The starting design was a 75-residue minibinder modelled against a THUMP domain-containing protein from the TACK group. It sat with its first strand paired along an exposed strand of the target, flanked by its own second strand and its helix.

Target sequence: MIEDFNLLATTARGNERAMCNELYFLLKDNLQDAEAKTSKTKVRGLIVAKTALEPVGVMEKLRCILTEQPYAFRYALRIVPIERVVPTELEAIKMAAAELAAEKIFEGQSFRVTVEKRFTEIHSKDIIEAAVGDITAKVDLHNPDWIIQIEVLGSLTGVSVIKPSDVLAVVKEKML

Starting design: MSEEELGEVIGASINYVYDPDDEDYDSFEFYALGKKDGKEVFTVKEKARFPVENSRENADKAFEEFIDKVDELAQ

Backbone model:
């Protein structure tokens, strides 16, 4: 598995290789990333990728492709940009979230923490508390300006501070 | 303004629950944590099961509904 990934994609159980090929094709051929890599994870229905492109910016490009060529997305259900990968440890998660939040969340803006976890013994409460840490911005669960997104994959955790619109919800967006 | 004495939801979690004996369904747990002044004031848990064929799509919808429910409780 790629350990320095910056994209995470979900697909139906059993489609992991097909999803890897699909995302690899999108990154390499459509987006001209000659160094794109994709790999399966130990989590069924979950793959990761490394793009040389800036991962949040890639999401806008993928959305354009989805709008113009929806048939190019046969296996992807959800694609998430990942800004940091850290060991699945509370202090590592706290530090990554704090660093990204300091760069992105300005005075008067709001945030929420969203965690997706797989194959960890760490309680959701502890992960949420670590991600919030000492961040002083207002929390707004329903309509945040920013999501602190925590994606736990066993021993590795992806951390991002992104807008709600930076996640590509493929099935939902195809129906538009 | 009038929400000053109520706790606030600070985050929510979706947990994939692996069951090696269940080849037909995927299971998920939803969790939310509300706090005021650094103390836990409420937690909400919910479980869901979906057929493996569309479990991710259904789990995502159910999690959004769970978020909306929790937001209503925090008011």
């Amino acid at each position: 598995m790629i350990e320095d990934f910056n994209l995470l994609a979900t697909t139906a159980r059993g489609n992991e290789r097909a999803m890897c090929n699909e995302l690899y094709f999108l990154l390499k051929d459509n987006l001209q990333d000659a160094e794109a890599k994709t790999s399966k994870t130990k989590v069924r229905g979950l793959i990761v990728a490394k793009t040389a492109l800036e991962p949040v910016g890639v999401m806008e490009k993928l959305r354009c492709i989805l709008t113009e060529q929806p048939y190019a997305f046969r296996y992807a259900l959800r694609i998430v940009p990942i800004e940091r990968v850290v060991p699945t440890e509370l202090e590592a998660i706290k530090m990554a979230a704090a660093e990204l939040a300091a760069e992105k969340i300005f005075e008067g803006q709001s945030f929420r923490v969203t965690v997706e976890k797989r194959f960890t013994e760490i309680h959701s409460k502890d992960i949420i508390e670590a991600a919030v840490g000492d961040i002083t911005a207002k929390v707004d669960l329903h309509n945040p300006d920013w999501i602190i997104q925590i994606e736990v994959l066993g021993s590795l955790t992806g951390v991002s501070v992104i807008k709600p619109s930076d996640v590509l919800a493929v099935v939902k967006e195809k129906m538009l | 303004m009038s929400e000053e004495e109520l706790g606030e939801v600070i985050g929510a979690s979706i947990n994939y629950v692996y069951d090696p004996d269940d080849e037909d369904y995927d299971s998920f747990e939803f969790y939310a944590l509300g706090k005021k002044d650094g103390k836990e004031v409420f937690t909400v848990k919910e479980k869901a099961r979906f057929p493996v064929e569309n479990s991710r799509e259904n789990a995502d919808k159910a999690f959004e509904e769970f978020i909306d429910k929790v937001d209503e409780l925090a008011q």

All structures were predictions, and every effect was inferred by comparing modelled interfaces, with nothing measured. In the strand pairing, binder Ile10, Ala12, Ile14 and Tyr16 made backbone hydrogen bonds with target Val113, Val115 and Lys117. On one side, binder Tyr31 and Leu33 lay against the target helix carrying Lys125 and Ile128. On the other, the binder's helix placed Arg56 by target Glu116, Phe63 on target Thr114 and Ile67 on target Leu141. Each variant was built on, and compared with, the best design up to that point, called the template.

Mutating Glu40 to Val was flagged as probably neutral for predicted affinity. This position, on the binder's third strand, only grazed target Lys125, and valine likewise just brushed Lys125 and Glu129. Neither the acid nor the small hydrophobic group appeared close enough to matter much. Binder Asn15 gained a hydrogen bond to target Ser124 without evident benefit, and the starting design remained the template.

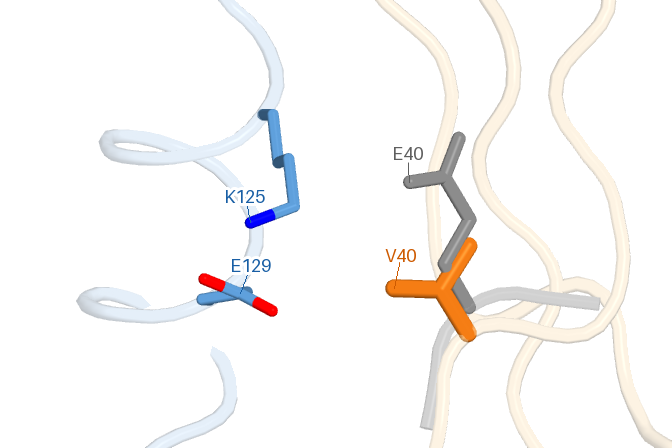
Glu40 to Val beside target Lys125 and Glu129, with the old side chain in gray, the new one in orange and target residues in blue. Here and below, any dashes link polar atoms that lie close in one sampled model; the text follows the consensus of the predictions, so the two can differ.

The Ile14 to Leu variant, set against the template, was predicted to be a stronger binder. Both residues, in the middle of the pairing strand, made backbone hydrogen bonds with target Val115 and Lys117 and rested against Glu116, so the contacts did not explain the gain. Leucine branches one carbon farther from the backbone, which may have eased its fit next to the target strand. This variant became the template.

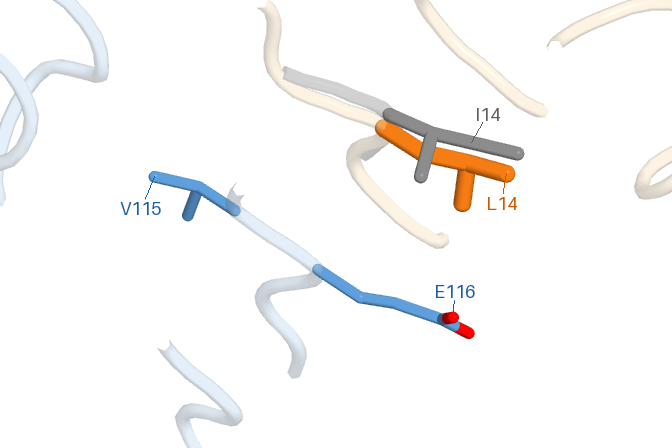
Ile14 to Leu, shown with target Val115 and Glu116.

Benchmarked against that template, the Ala12 to Leu variant ranked about equally for predicted binding. Leucine preserved the backbone bonds to target Val113 and Val115 and reached farther, to Arg112 and Leu141. However, binder Ile10 lost its contact with target Val139, and binder Glu57 moved from target Leu77 to Val171. The added bulk seemed to redistribute contacts without improving the overall fit, and Ala12 was retained.

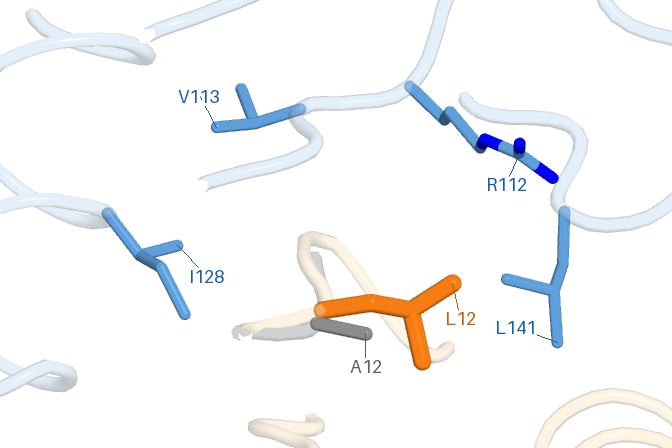
Ala12 to Leu among target Arg112, Val113, Ile128 and Leu141.

In the Asp22 to Tyr variant, the binder's predicted hold on the target was weaker. Neither residue made a consistent contact with the target from this loop. Elsewhere, binder Glu64 gained a salt bridge to target Lys172 and binder Asp60 moved away from the similarly charged target Glu116, so the contacts offered no reason for the loss. Aspartate often stabilizes turns, and an effect on the loop's shape was one possibility. The mutation was dropped.

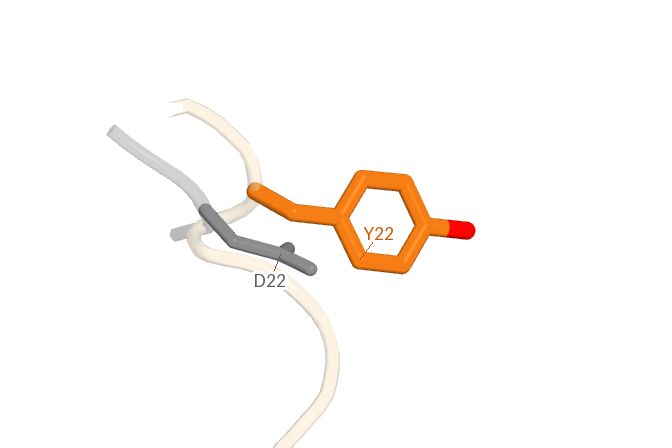
Asp22 to Tyr, with no target residue near enough to be drawn.

As for Leu14 to Gln, the binder was predicted to bind about as well as before. Glutamine kept the backbone bonds to target Val115 and Lys117 and the contact with Glu116. Binder Asp60 gained a salt bridge to target Arg78, while binder Glu57 left target Leu77. That a polar residue could stand in for leucine suggested that shape mattered more here than hydrophobicity, since both are of moderate size and unbranched at the first side-chain carbon. The template kept Leu14.

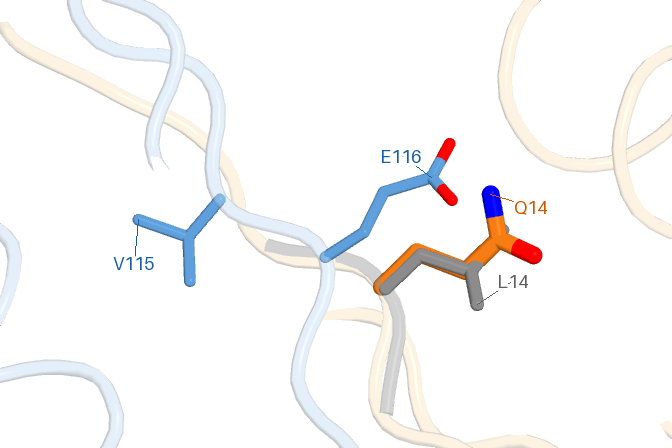
Leu14 to Gln next to target Val115 and Glu116.

Mutating Tyr16 to Phe was flagged as a possible gain in predicted affinity. In the template, this tyrosine near the end of the pairing strand lay against target Val43 and Arg118 and made a backbone bond with Lys117. Phenylalanine gave up the Val43 contact but kept the others, suggesting that the ring was useful and the hydroxyl dispensable. Binder Asn15 also bonded to target Ser124, and binder Glu57 reached target Val171, but both contacts had appeared in neutral variants and were unlikely to be the whole explanation. Phe16 joined Leu14 in the template.

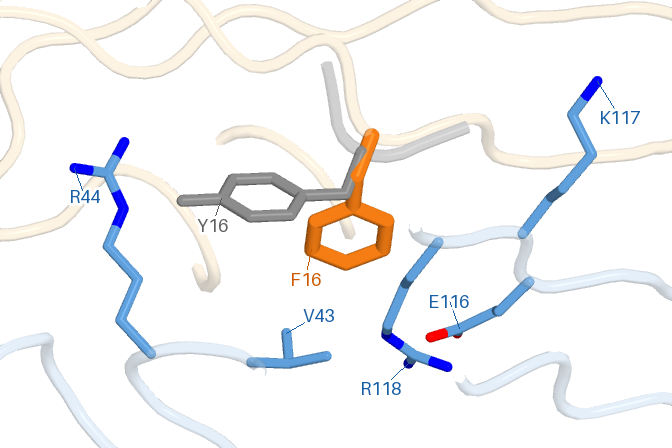
Tyr16 to Phe, surrounded by target Val43, Arg44, Glu116, Lys117 and Arg118.

Compared with the updated template, the Ser13 to Gly variant was a much weaker binder in the prediction. Serine had rested on target Val115 and hydrogen-bonded to Ser124, whereas glycine made only glancing contact with Val115 and Ile128. Farther along the strand, binder Ile10 lost its backbone bond to target Val113 and its contact with Val139. Removing the hydroxyl and adding backbone flexibility probably loosened the pairing beyond the mutated site. Ser13 was kept.

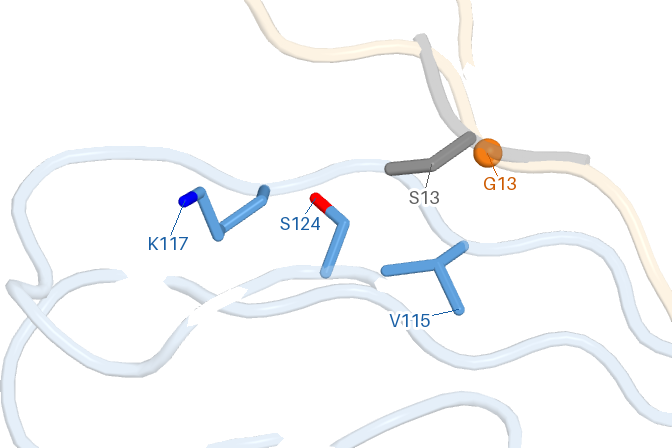
Ser13 to Gly, shown with target Val115, Lys117 and Ser124.

The Leu14 to Trp variant ranked far below the template for predicted binding. Tryptophan still touched target Glu116 and kept the backbone bond to Val115, but the bond to Lys117 disappeared, as did that between binder Ile10 and target Val113. A site that accepted leucine and glutamine apparently could not house the large, rigid indole without prying the strands apart. Leucine stayed.

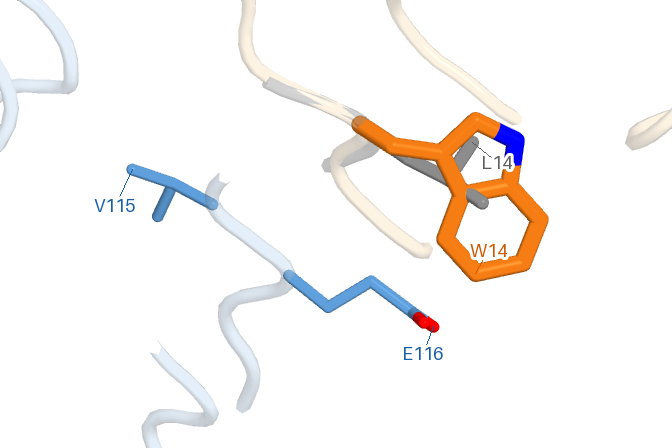
Leu14 to Trp beside target Val115 and Glu116.

With Tyr31 mutated to Asn, the modelled hold on the target weakened. From the binder's second strand, the tyrosine had covered Ser124, Lys125 and Ile128 on the target helix, while asparagine reached only Ser124. A broad ring suits the nonpolar surface formed by an isoleucine and the stem of a lysine, and the short amide probably left that surface poorly covered. New contacts from binder Phe16 to target Glu116 and binder Thr43 to target Lys125 did not compensate, and the template was unchanged.

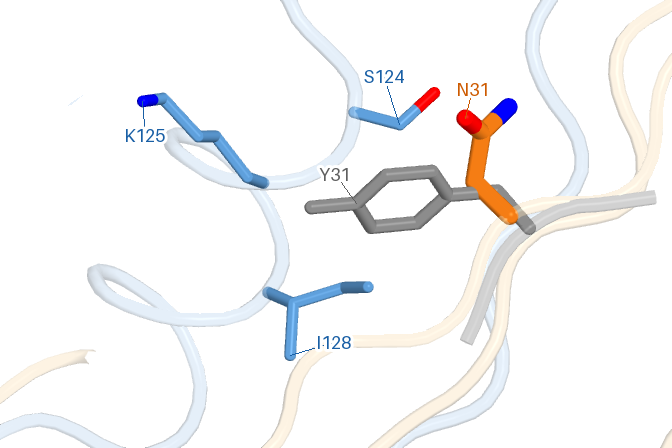
Tyr31 to Asn facing target Ser124, Lys125 and Ile128.

With Gly11 to Phe and Val70 to Tyr introduced together, the binder was predicted to bind far worse. Gly11, in the pairing strand, had lightly touched target Val113, Ile128 and Leu141, and Val70, in the helix, had rested on Leu141. Phe11 met target Val132 and Val139, but Tyr70 had no lasting contact and the binder settled in a different position. Binder Ile10 lost its backbone bond to target Val113 and its contacts with Ile128 and Val139. Crowding by either ring could have been responsible, and this variant could not separate them. Neither was carried forward.

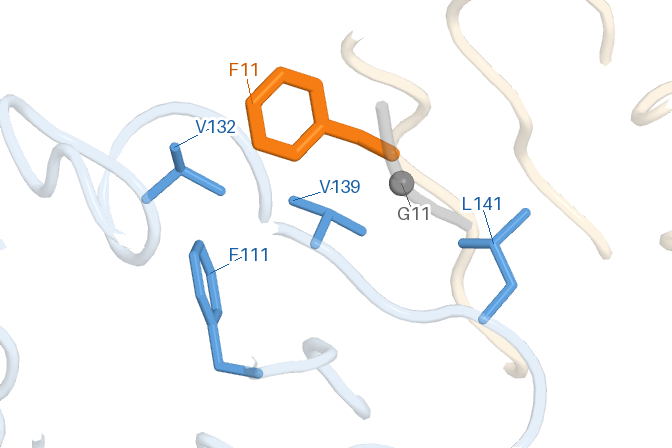
Gly11 to Phe with target Phe111, Val132, Val139 and Leu141, the old binder being superimposed on the new pose.

Mutating Asp68 to Thr registered as making little difference to predicted affinity. The aspartate, on the binder's helix, had hydrogen-bonded to target His142, which threonine only skimmed. The bond evidently contributed little, as is common for polar contacts at the rim of an interface, where water competes for both partners. Asp68 remained in the template.

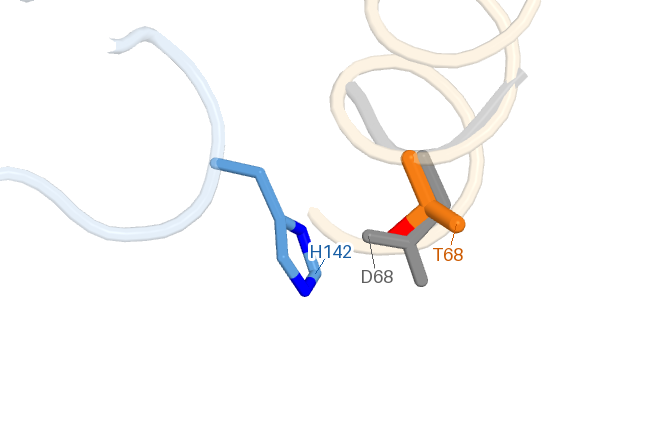
Asp68 to Thr near target His142.

The Gly11 to Tyr variant, set against the template, was predicted to be a far weaker binder. In place of glycine's faint contacts, tyrosine lay against target Ile128 and Val132 and hydrogen-bonded to Glu129. The binder was again displaced, and its Ile10 lost the backbone bond to target Val113 along with its own contacts with Ile128 and Val132. An aromatic ring at position 11 was thus sufficient to disrupt the modelled interface, which suggested that Phe11 had contributed to the double mutant's loss. Glycine, which was retained, probably allowed the strand to approach closely.

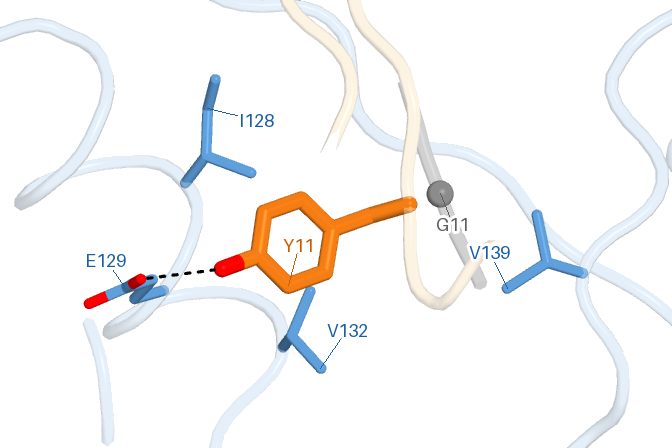
Gly11 to Tyr with target Ile128, Glu129, Val132 and Val139, the old binder being overlaid on the new pose.

Benchmarked against the template, the Ile67 to Ser variant ranked lower for predicted binding. Isoleucine had extended from the binder's helix onto target Leu141, which serine scarcely reached. Binder Phe63, one turn away, also lost its contact with target Thr114. Serine seemed too short to offer any replacement interaction, and its low helix propensity may have added to the cost. It was not adopted.

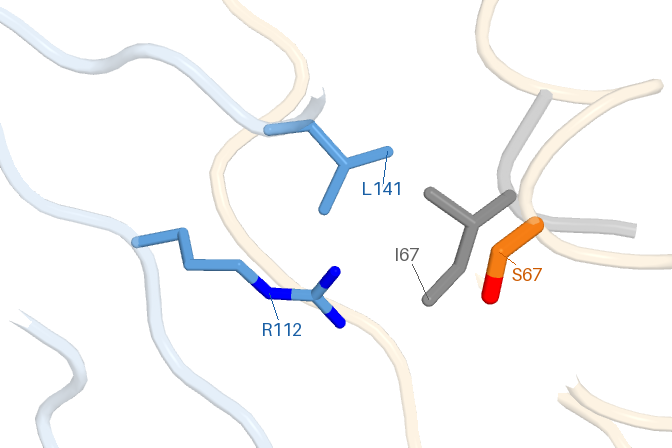
Ile67 to Ser, shown with target Arg112 and Leu141.

In the Phe63 to Leu variant, the predicted hold on the target was much weaker. The phenylalanine ring had spanned the gap from the binder's helix to target Thr114 on the paired strand, whereas leucine made no persistent contact. Hydrophobicity alone was apparently insufficient, and the ring's reach, or its support of the binder's own core, may have been needed. The salt bridge between binder Glu64 and target Lys172 reappeared without rescuing the variant, and Phe63 was kept.

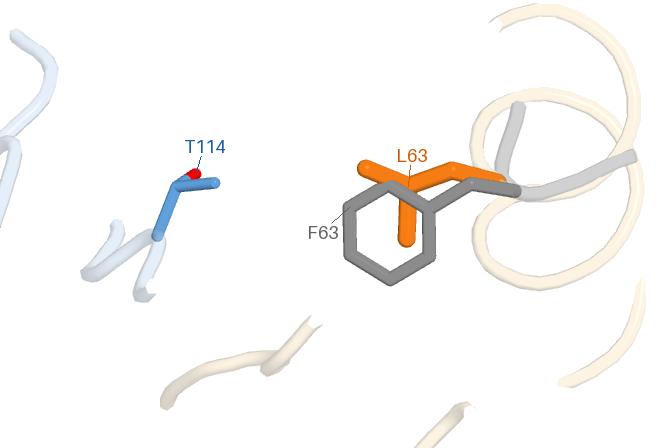
Phe63 to Leu opposite target Thr114.

As for Glu40 to Val combined with Ile67 to Glu, the binder was predicted to bind better. Val40 again only brushed target Lys125 and Glu129. Glu67 exchanged the hydrophobic contact with target Leu141 for a salt bridge to Arg112, a partner that suited its length and charge. Binder Glu64 also paired with target Lys172, while binder Ile10 lost contact with target Val132, and binder Leu33 and Lys35 no longer pressed against target Glu129. Because Val40 alone had been neutral in the starting design, Glu67 was the likelier source of the gain, although it was never tested by itself. Both mutations entered the template.

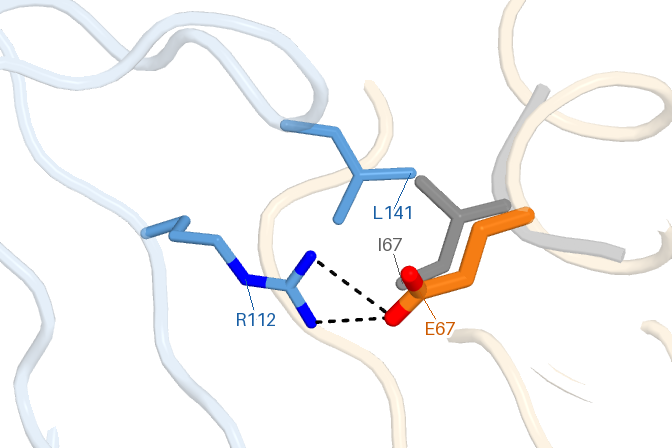
Ile67 to Glu, shown with target Arg112 and Leu141.

Mutating Asp24 to Glu was flagged as likely to leave predicted affinity unchanged. Neither acid engaged the target consistently from this loop position, and the mutation preserved the charge while adding only a methylene group. A new hydrogen bond from binder Asp71 to target His142 brought no evident advantage, and the template stood.

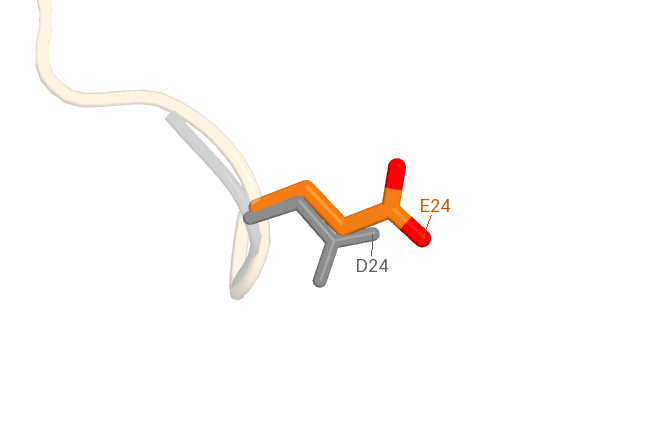
Asp24 to Glu, with no target residue close enough to be shown.

The best design overall carried Ile14 to Leu, Tyr16 to Phe, Glu40 to Val and Ile67 to Glu. Its interface was modelled with confidence, and it was predicted to bind far better than the starting design.

Final design: MSEEELGEVIGASLNFVYDPDDEDYDSFEFYALGKKDGKVVFTVKEKARFPVENSRENADKAFEEFEDKVDELAQ

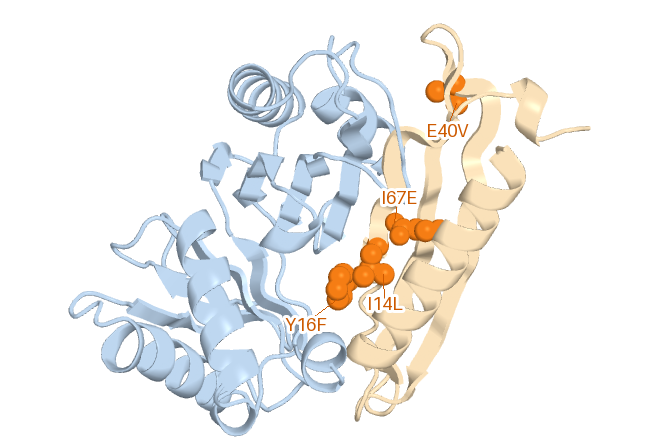
The whole final complex, with the target in pale blue, the binder in pale orange and the side chains that differ from the start as orange spheres.

Taken together, the predictions favored an undisturbed backbone pairing between binder positions 10 to 16 and target Val113, Val115 and Lys117. Along that strand they favored glycine over aromatic rings at 11, serine at 13 to bond with target Ser124, a medium-sized leucine or glutamine at 14, and phenylalanine at 16 against target Arg118. Position 12 accepted alanine or leucine. On the flanks they favored the rings of binder Tyr31, over target Lys125 and Ile128, and binder Phe63, facing target Thr114. Position 67 appeared to need a side chain long enough to find a partner, either isoleucine for target Leu141 or, in the best design and alongside Val40, glutamate for target Arg112.

The predictions disfavored large rings at 11 or 14, glycine at 13, the smaller replacements tried at 31, 63 and 67, and tyrosine in place of the loop residue Asp22. The single mutations at peripheral positions 24, 40 and 68 made little difference. New side-chain contacts did not improve predicted binding in any variant that gained them while losing backbone bonds to the target strand.